Biochemist: The target is a DUF1659 domain-containing protein from Clostridium: MANSTISKSLLSLKVIVGKDEKGKDKFKKVRIGFLEDGADDSKIYEVSKEIEKFLSYPLGEIVKENTYSIEK

The starting binder is a nanobody: QVQLQESGGGLVQPGGSLRLSCAASGSIASAFIVGWYRQAPGKQREPVAISLSGGTTEYAEPVKGRFTISRDNAQNKVYLQMNSLKPEDTAVYYCWLLRVRSLAGSWGQGTQVTVSS

Predicted starting complex, target first:
């Protein structure tokens, strides 16, 4: 039986740096770093809002990107 | 929990320089975000400078070009070099460290900076 497990969980913040030619928000991705498994989304949100206070651009999206290893 | 102790504050004339340091009770070699805040009398605590774990730094507008945040991972210290100091920089300065993996943050006790002739 194969199983998938998280091998990496990357936190990034997408800040709004302007509008594209269609009037939609244009983003810049700010890499924060790797999280432990099971990181609490409420805590991620709190920390991301704290970091936003230092940034020149408003926070648009908080992104967690998981990479999985598939093993037998 | 990482424990933090700021030092390096004091009284300085306008145009002078100070270097604040923040000593951490544990390793800060990687996966830490560090920040400096300040709080002037009667005002809310405000952001000053941040160093992200990837090395990117950001500064509040009033201090851009005058303040520099840095790290010494070998000594587990974070610094804030403050040049061209102005009376409006008078505040208690706090360091903040975040261990990114666990999202565990710590605040220091603060160090007073007074810029006055």
């Amino acid at each position: 039986m194969a199983n998938s497990t998280i091998s990496k969980s990357l936190l990034s913040l997408k800040v709004i740096v302007g509008k594209d030619e269609k009037g939609k928000d244009k983003f810049k991705k700010v890499r924060i770093g790797f999280l432990e498994d099971g990181a609490d989304d409420s805590k991620i949100y709190e920390v991301s809002k704290e970091i936003e206070k230092f940034l020149s651009y408003p926070l648009g999206e908080i992104v967690k990107e998981n990479t999985y290893s598939i093993e037998k | 929990q990482v424990q933090l102790q700021e030092s390096g504050g004091g009284l300085v004339q306008p145009g002078g320089s100070l270097r604040l340091s923040c000593a951490a009770s544990g390793s800060i070699a990687s996966a830490f975000i560090v920040g400096w805040y300040r709080q002037a009398p009667g005002k809310q605590r405000e952001p000053v400078a941040i160093s992200l774990s990837g090395g990117t730094t950001e500064y509040a507008e009033p201090v851009k070009g005058r303040f520099t945040i840095s790290r010494d991972n070998a000594q587990n210290k974070v610094y804030l070099q403050m040049n061209s100091l102005k009376p409006e920089d008078t505040a208690v300065y706090y360091c903040w460290l975040l261990r990114v993996r666990s999202l565990a943050g710590s605040w220091g006790q603060g160090t007073q900076v007074t810029v006055s002739s």

Where does it sit?

Structural biologist: Numbering each chain sequentially, it covers the target's Val30–Phe34 strand, the following loop and the Lys43–Phe54 helix. The binder's Tyr37, Pro47 and Ile50 gather around target Phe54, while its CDR3 spans the strand, loop and helix. Every structure and outcome here is a computed prediction, not a measurement.

Biochemist: What does I50T+R101I do?

Structural biologist: Predicted affinity falls sharply. In the baseline, CDR2's Ile50 rests against target Ile51 and Phe54, and CDR3's Arg101 makes a backbone hydrogen bond with target Glu36. The variant cannot be placed reliably, so its contacts explain nothing.

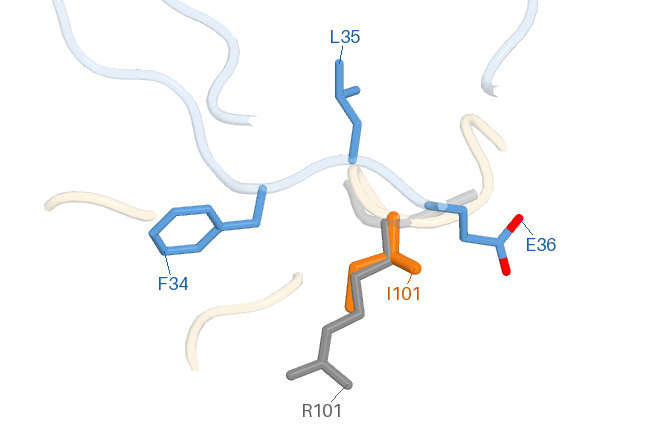
R101I near target Phe34, Leu35 and Glu36, with the old side chain gray, the new one orange and the target blue. In every panel, a dashed line is a polar contact in that particular model; the discussion ignores those that don't recur across predictions.

Biochemist: And S53T+G54D, in CDR2?

Structural biologist: Predicted affinity rises, making this the baseline. Thr53 keeps serine's hydrogen bond to the backbone of target Ile32, and position 54 still has no stable contact, so the gain has no visible cause.

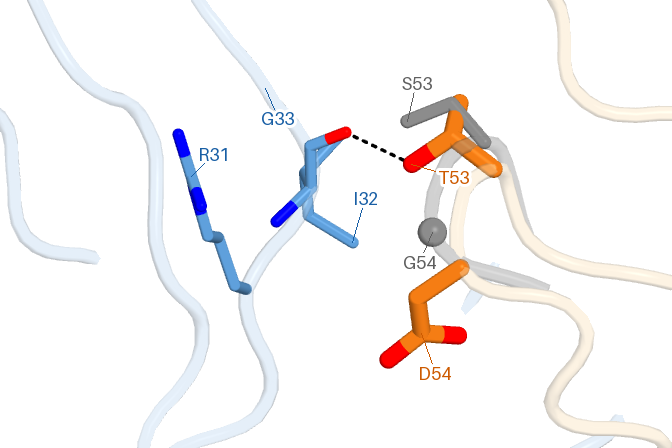
S53T+G54D beside target Arg31, Ile32 and Gly33.

Biochemist: What about L98F+S102Y+L103Y, in CDR3?

Structural biologist: Predicted affinity drops steeply. Phe98 still meets target Val47 and Tyr102 finds no lasting partner. Tyr103 hydrogen-bonds to the target's Glu36 backbone but gives up Ile44 and Val47, suggesting a poor fit in leucine's hydrophobic patch. Arg101 trades its backbone bond for a salt bridge.

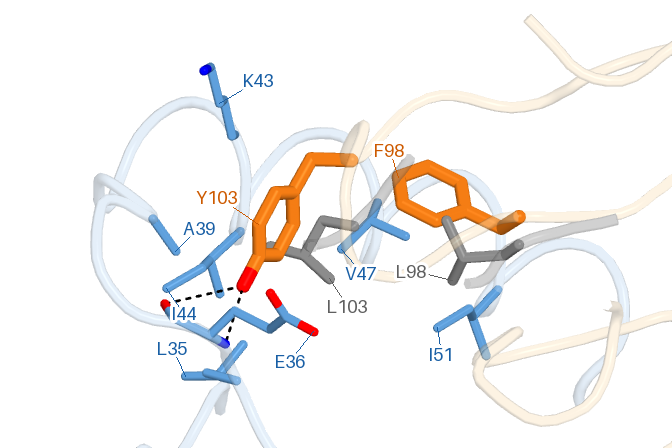
L103Y and L98F with target Leu35, Lys43, Ile44 and Val47.

Biochemist: E58H+R101A?

Structural biologist: Predicted affinity holds level, and the baseline stays. CDR2's position 58 exchanges a hydrogen bond to target Ser56 for contact with Phe54 and Leu55. Ala101 retains the backbone bond to target Glu36, which evidently needs no arginine.

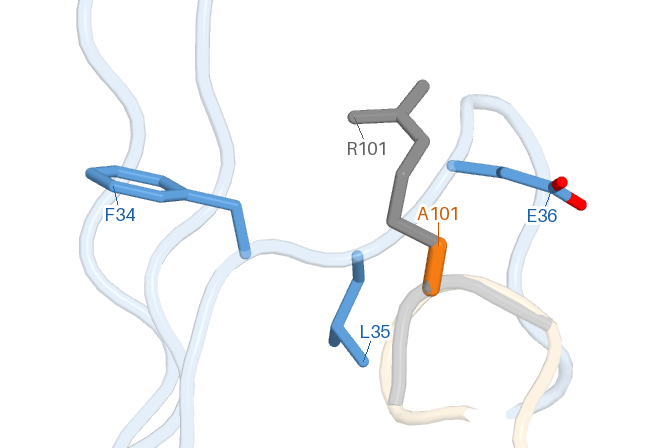
R101A alongside target Leu35 and Glu36.

Biochemist: How does T53S+R101P+S102P fare?

Structural biologist: There is a large fall in predicted affinity. Pro101 touches target Glu36 without the backbone bond, perhaps because proline lacks an amide hydrogen and restricts the loop. Ser53 makes no bond to target Ile32, and binder Tyr37 loses its bond to target Glu50.

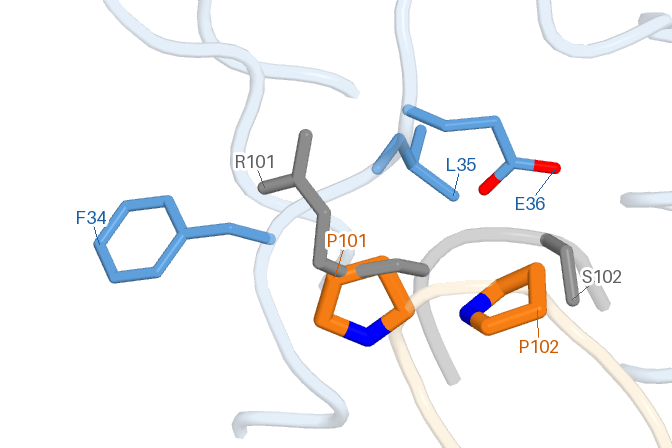
R101P+S102P near target Phe34, Leu35 and Glu36.

Biochemist: And T53R+E58T+R101S?

Structural biologist: Predicted affinity falls a long way. Ser101 preserves the backbone bond, and Thr58 leaves target Ser56 for Phe54 and Leu55. Arg53 only grazes target Ile32, so the lost hydrogen bond there is a plausible cause.

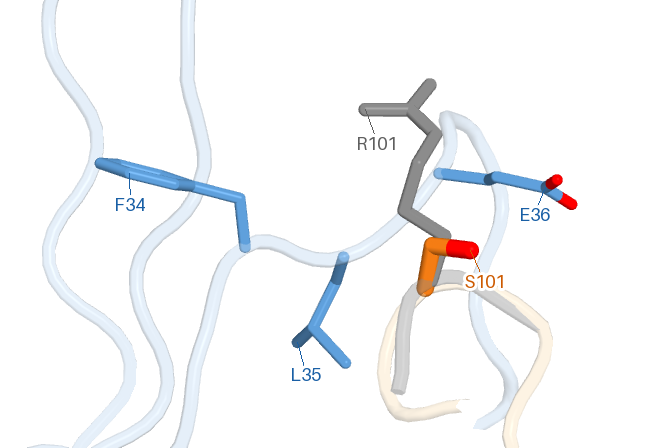
R101S facing target Leu35 and Glu36.

Biochemist: What happens with V100N+S102G?

Structural biologist: Predicted affinity falls heavily. Val100 lay against target Ile32 and Gly33, whereas polar Asn100 turns to Glu36, and Arg101's backbone bond disappears. Valine may anchor the loop, though Gly102 could also loosen it.

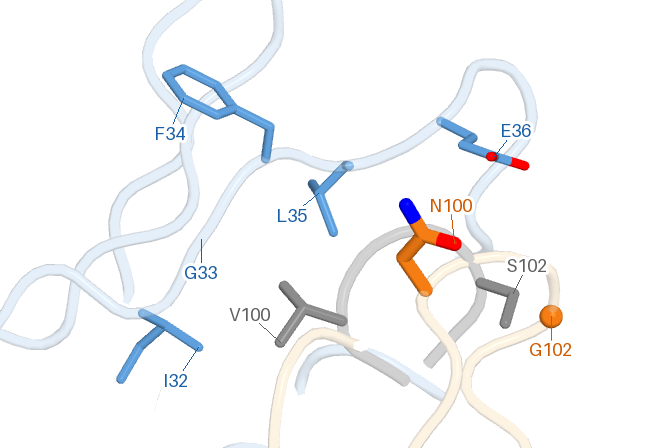
V100N+S102G along target Ile32 to Glu36.

Biochemist: I50L+T53G+L98V?

Structural biologist: Predicted affinity falls. Leu50 and Val98 keep their predecessors' target partners, Phe54 and Val47. Glycine has no hydroxyl, and position 53 lets go of the target strand, which may explain the decline.

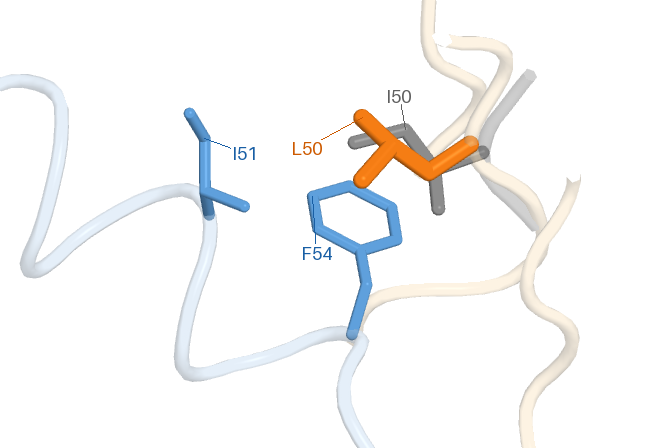
I50L next to target Ile51 and Phe54.

Biochemist: What comes of I33W+L98R?

Structural biologist: A steep fall in predicted affinity, despite new contacts. CDR1's Ile33 touched target Ile32; tryptophan also bonds to its backbone and reaches Val47 and Ile51. Arg98 forms a salt bridge with target Glu50. But the binder's Trp96, Val100 and Leu103 all lose contacts, suggesting that the added bulk displaces CDR3.

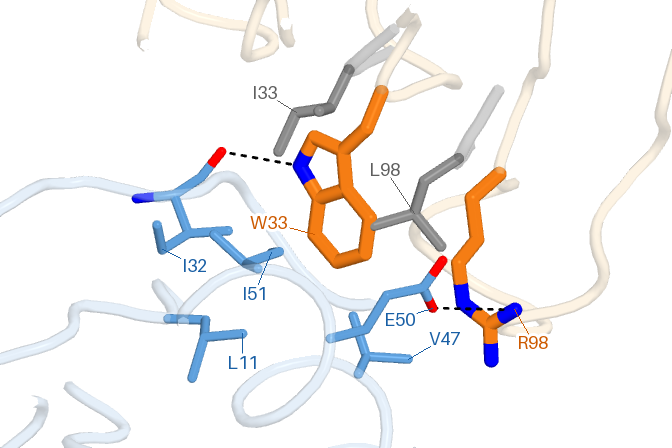
I33W+L98R among target Ile32, Val47, Glu50 and Ile51.

Biochemist: And T53N+W96K+S102R?

Structural biologist: Predicted affinity drops markedly. Arg102 gains a salt bridge with target Asp40, but Asn53 leaves the strand, and Lys96 abandons tryptophan's contact with target Glu50 despite its complementary charge. The new bridge apparently cannot cover those losses.

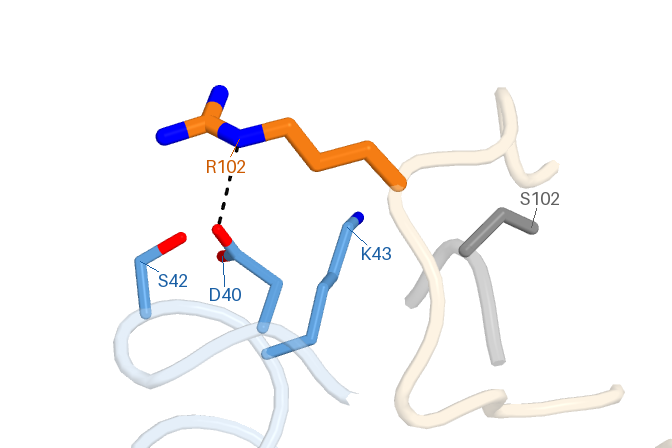
S102R near target Asp40 and Lys43, with the old binder overlaid on the new pose.

Biochemist: How about I33L+L98V?

Structural biologist: Predicted affinity goes down. Leu33 switches from target Ile32 to Ile51, and the shorter Val98 scarcely reaches Val47. Both remain hydrophobic, so shape probably matters.

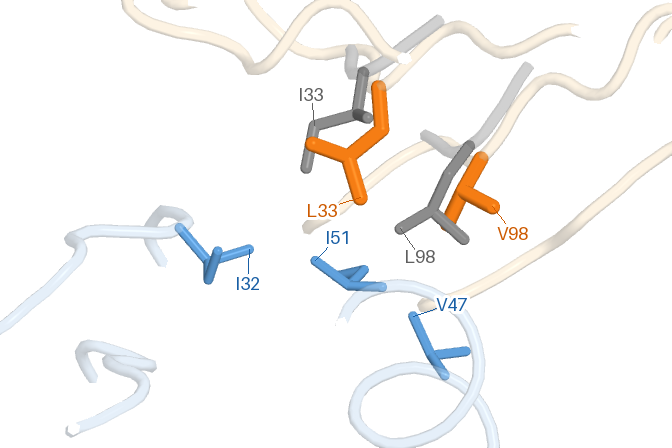
I33L+L98V with target Ile32, Val47 and Ile51.

Biochemist: V100Y+R101S?

Structural biologist: Predicted affinity falls sharply, and the binder shifts. Tyr100 moves from target Ile32 and Gly33 to Leu35 and Glu36, and position 101 loses its backbone bond. Serine kept that bond earlier, which points toward tyrosine's bulk.

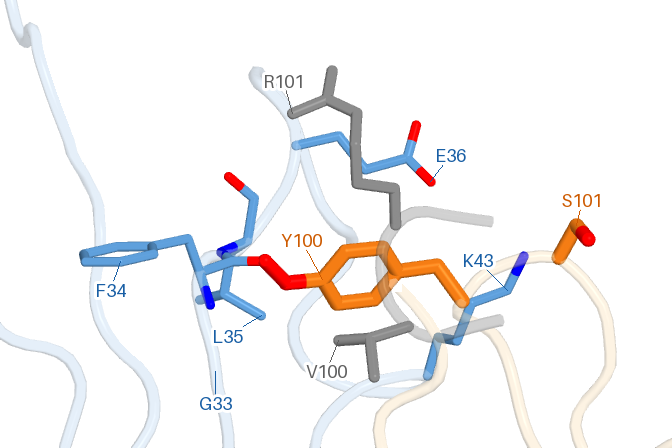
V100Y+R101S near target Gly33 to Glu36, with the old binder overlaid on the new pose.

Biochemist: What does A31N+F32D+E58H give?

Structural biologist: A rise in predicted affinity, and a new baseline. In CDR1, Ala31 had no stable partner, but Asn31 lies against target Phe34 and hydrogen-bonds to its backbone. Position 32 stays out of contact, and His58 again leaves target Ser56 for Phe54 and Leu55. The asparagine's amide suits an exposed backbone, though no mutation can be credited alone.

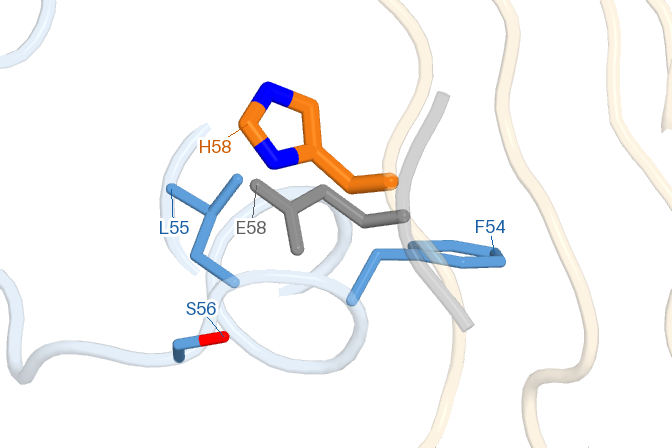
E58H beside target Phe54, Leu55 and Ser56.

Biochemist: And T53F+W96Y+S102K?

Structural biologist: Predicted affinity declines. Phe53 spreads across target Arg31 to Phe34 but cannot make threonine's hydrogen bond, and Tyr96 loses target Glu50. Lys102 adds a salt bridge with target Glu36, seemingly too little compensation.

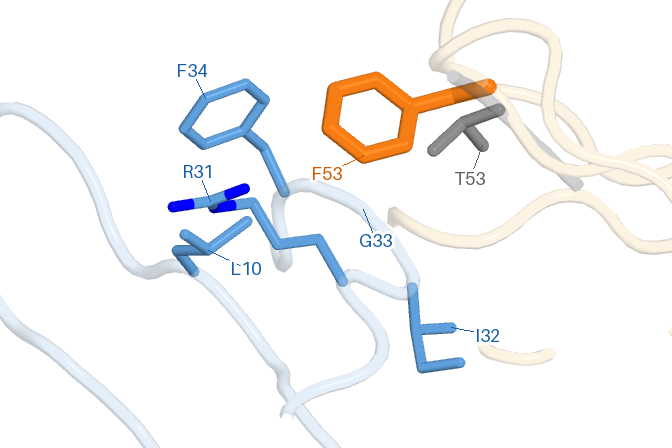
T53F over target Arg31, Ile32, Gly33 and Phe34.

Biochemist: R101F+L103E?

Structural biologist: Predicted affinity plunges. Glu103 withdraws from target Leu35, Ile44 and Val47, as a charge on a hydrophobic patch might. Phe101 takes over that patch and gives up the backbone bond to target Glu36.

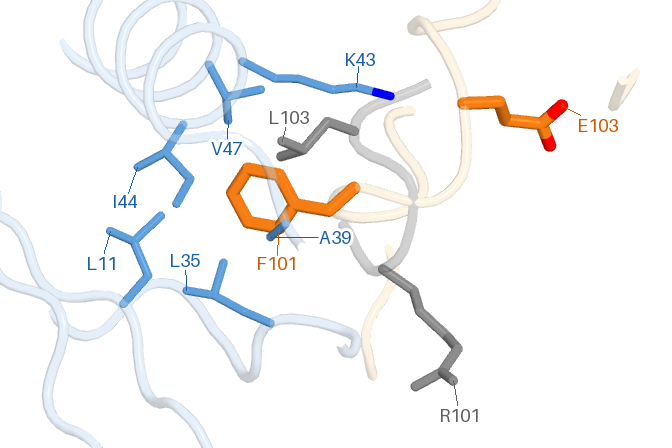
R101F+L103E around target Leu35, Ile44 and Val47, with the old binder overlaid on the new pose.

Biochemist: What about N31A+R101S?

Structural biologist: Predicted affinity falls. Ser101 keeps arginine's contacts, while Ala31 loses both the hydrogen bond and the packing at target Phe34. That supports a role for Asn31 without isolating it.

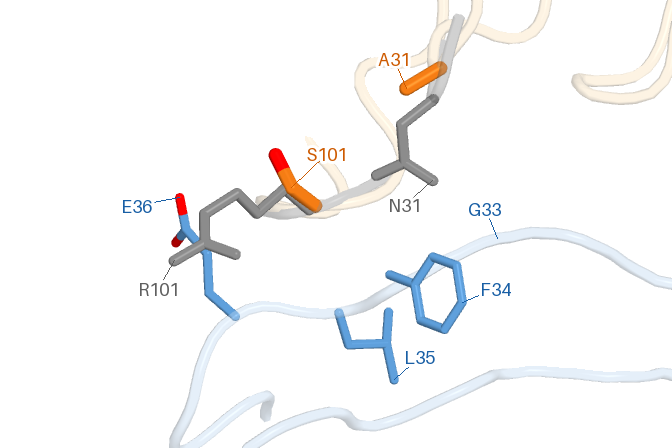
N31A+R101S near target Phe34 and Glu36.

Biochemist: And L52K+L103V?

Structural biologist: The fall in predicted affinity is large. CDR2's Lys52 settles against target Val30, which leucine only brushed. Val103 keeps the target's Lys43, Ile44 and Val47 but misses Leu35, so it may be too short to span helix and loop.

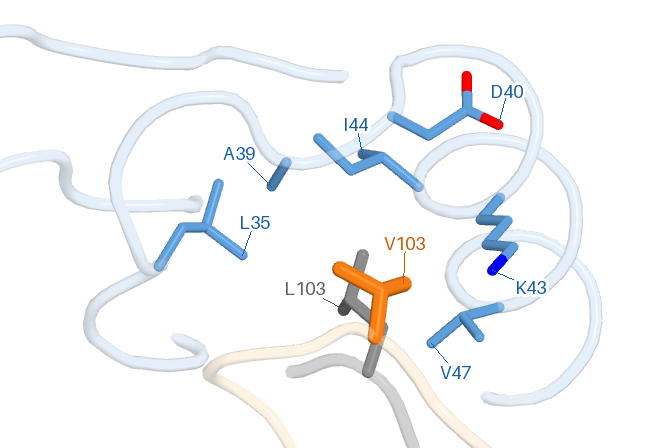
L103V with target Leu35, Lys43, Ile44 and Val47.

Biochemist: V100R+L103Y?

Structural biologist: Predicted affinity drops steeply. Arg100 leaves target Ile32 and Gly33, and Tyr103 again trades Ile44 and Val47 for Ala39 and a bond to the Glu36 backbone. The binder's Asn31 and Arg101 lose their hydrogen bonds, suggesting that the larger residues disturb their neighbours.

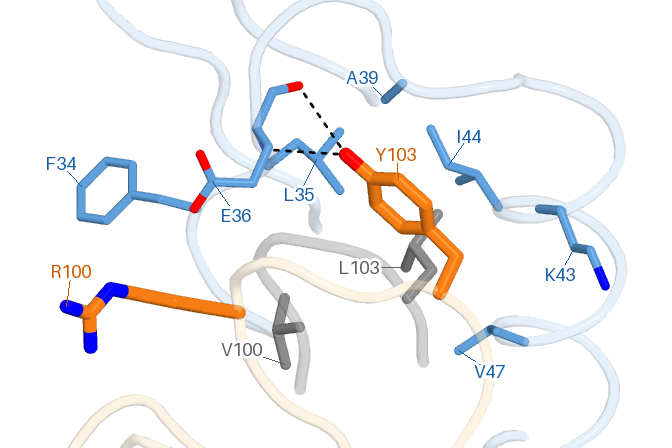
V100R+L103Y near target Leu35, Glu36, Ala39 and Lys43.

Biochemist: Which design is best overall?

Structural biologist: The one carrying A31N+F32D+S53T+G54D+E58H, with a confidently modelled interface and predicted affinity far above the start: QVQLQESGGGLVQPGGSLRLSCAASGSIASNDIVGWYRQAPGKQREPVAISLTDGTTHYAEPVKGRFTISRDNAQNKVYLQMNSLKPEDTAVYYCWLLRVRSLAGSWGQGTQVTVSS

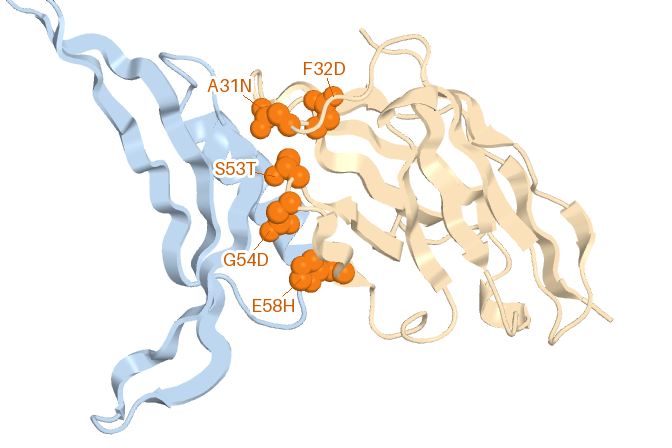
The final complex, with the target pale blue, the binder pale orange and side chains that differ from the start as orange spheres.

Biochemist: So what does this target want?

Structural biologist: The predictions favor hydrogen bonds to its exposed backbone: a side-chain amide at binder position 31 for Phe34, a small hydroxyl residue at 53 for Ile32, and the main chain at 101 for Glu36, where alanine or serine can also form the bond.

They also favor well-fitted hydrophobic residues: Val100 against target Ile32 and Gly33, Leu98 on target Val47, and Leu103 spanning target Leu35, Ile44 and Val47. The binder's Tyr37, Pro47, Ile50 and His58 surround target Phe54, while Tyr37 and Trp96 engage target Glu50.

They disfavor bulky or polar replacements at 100 and 103, shorter side chains at 98 and 103, proline at 101, and salt bridges gained at the expense of existing contacts. Since every variant combines mutations, these preferences remain inferences.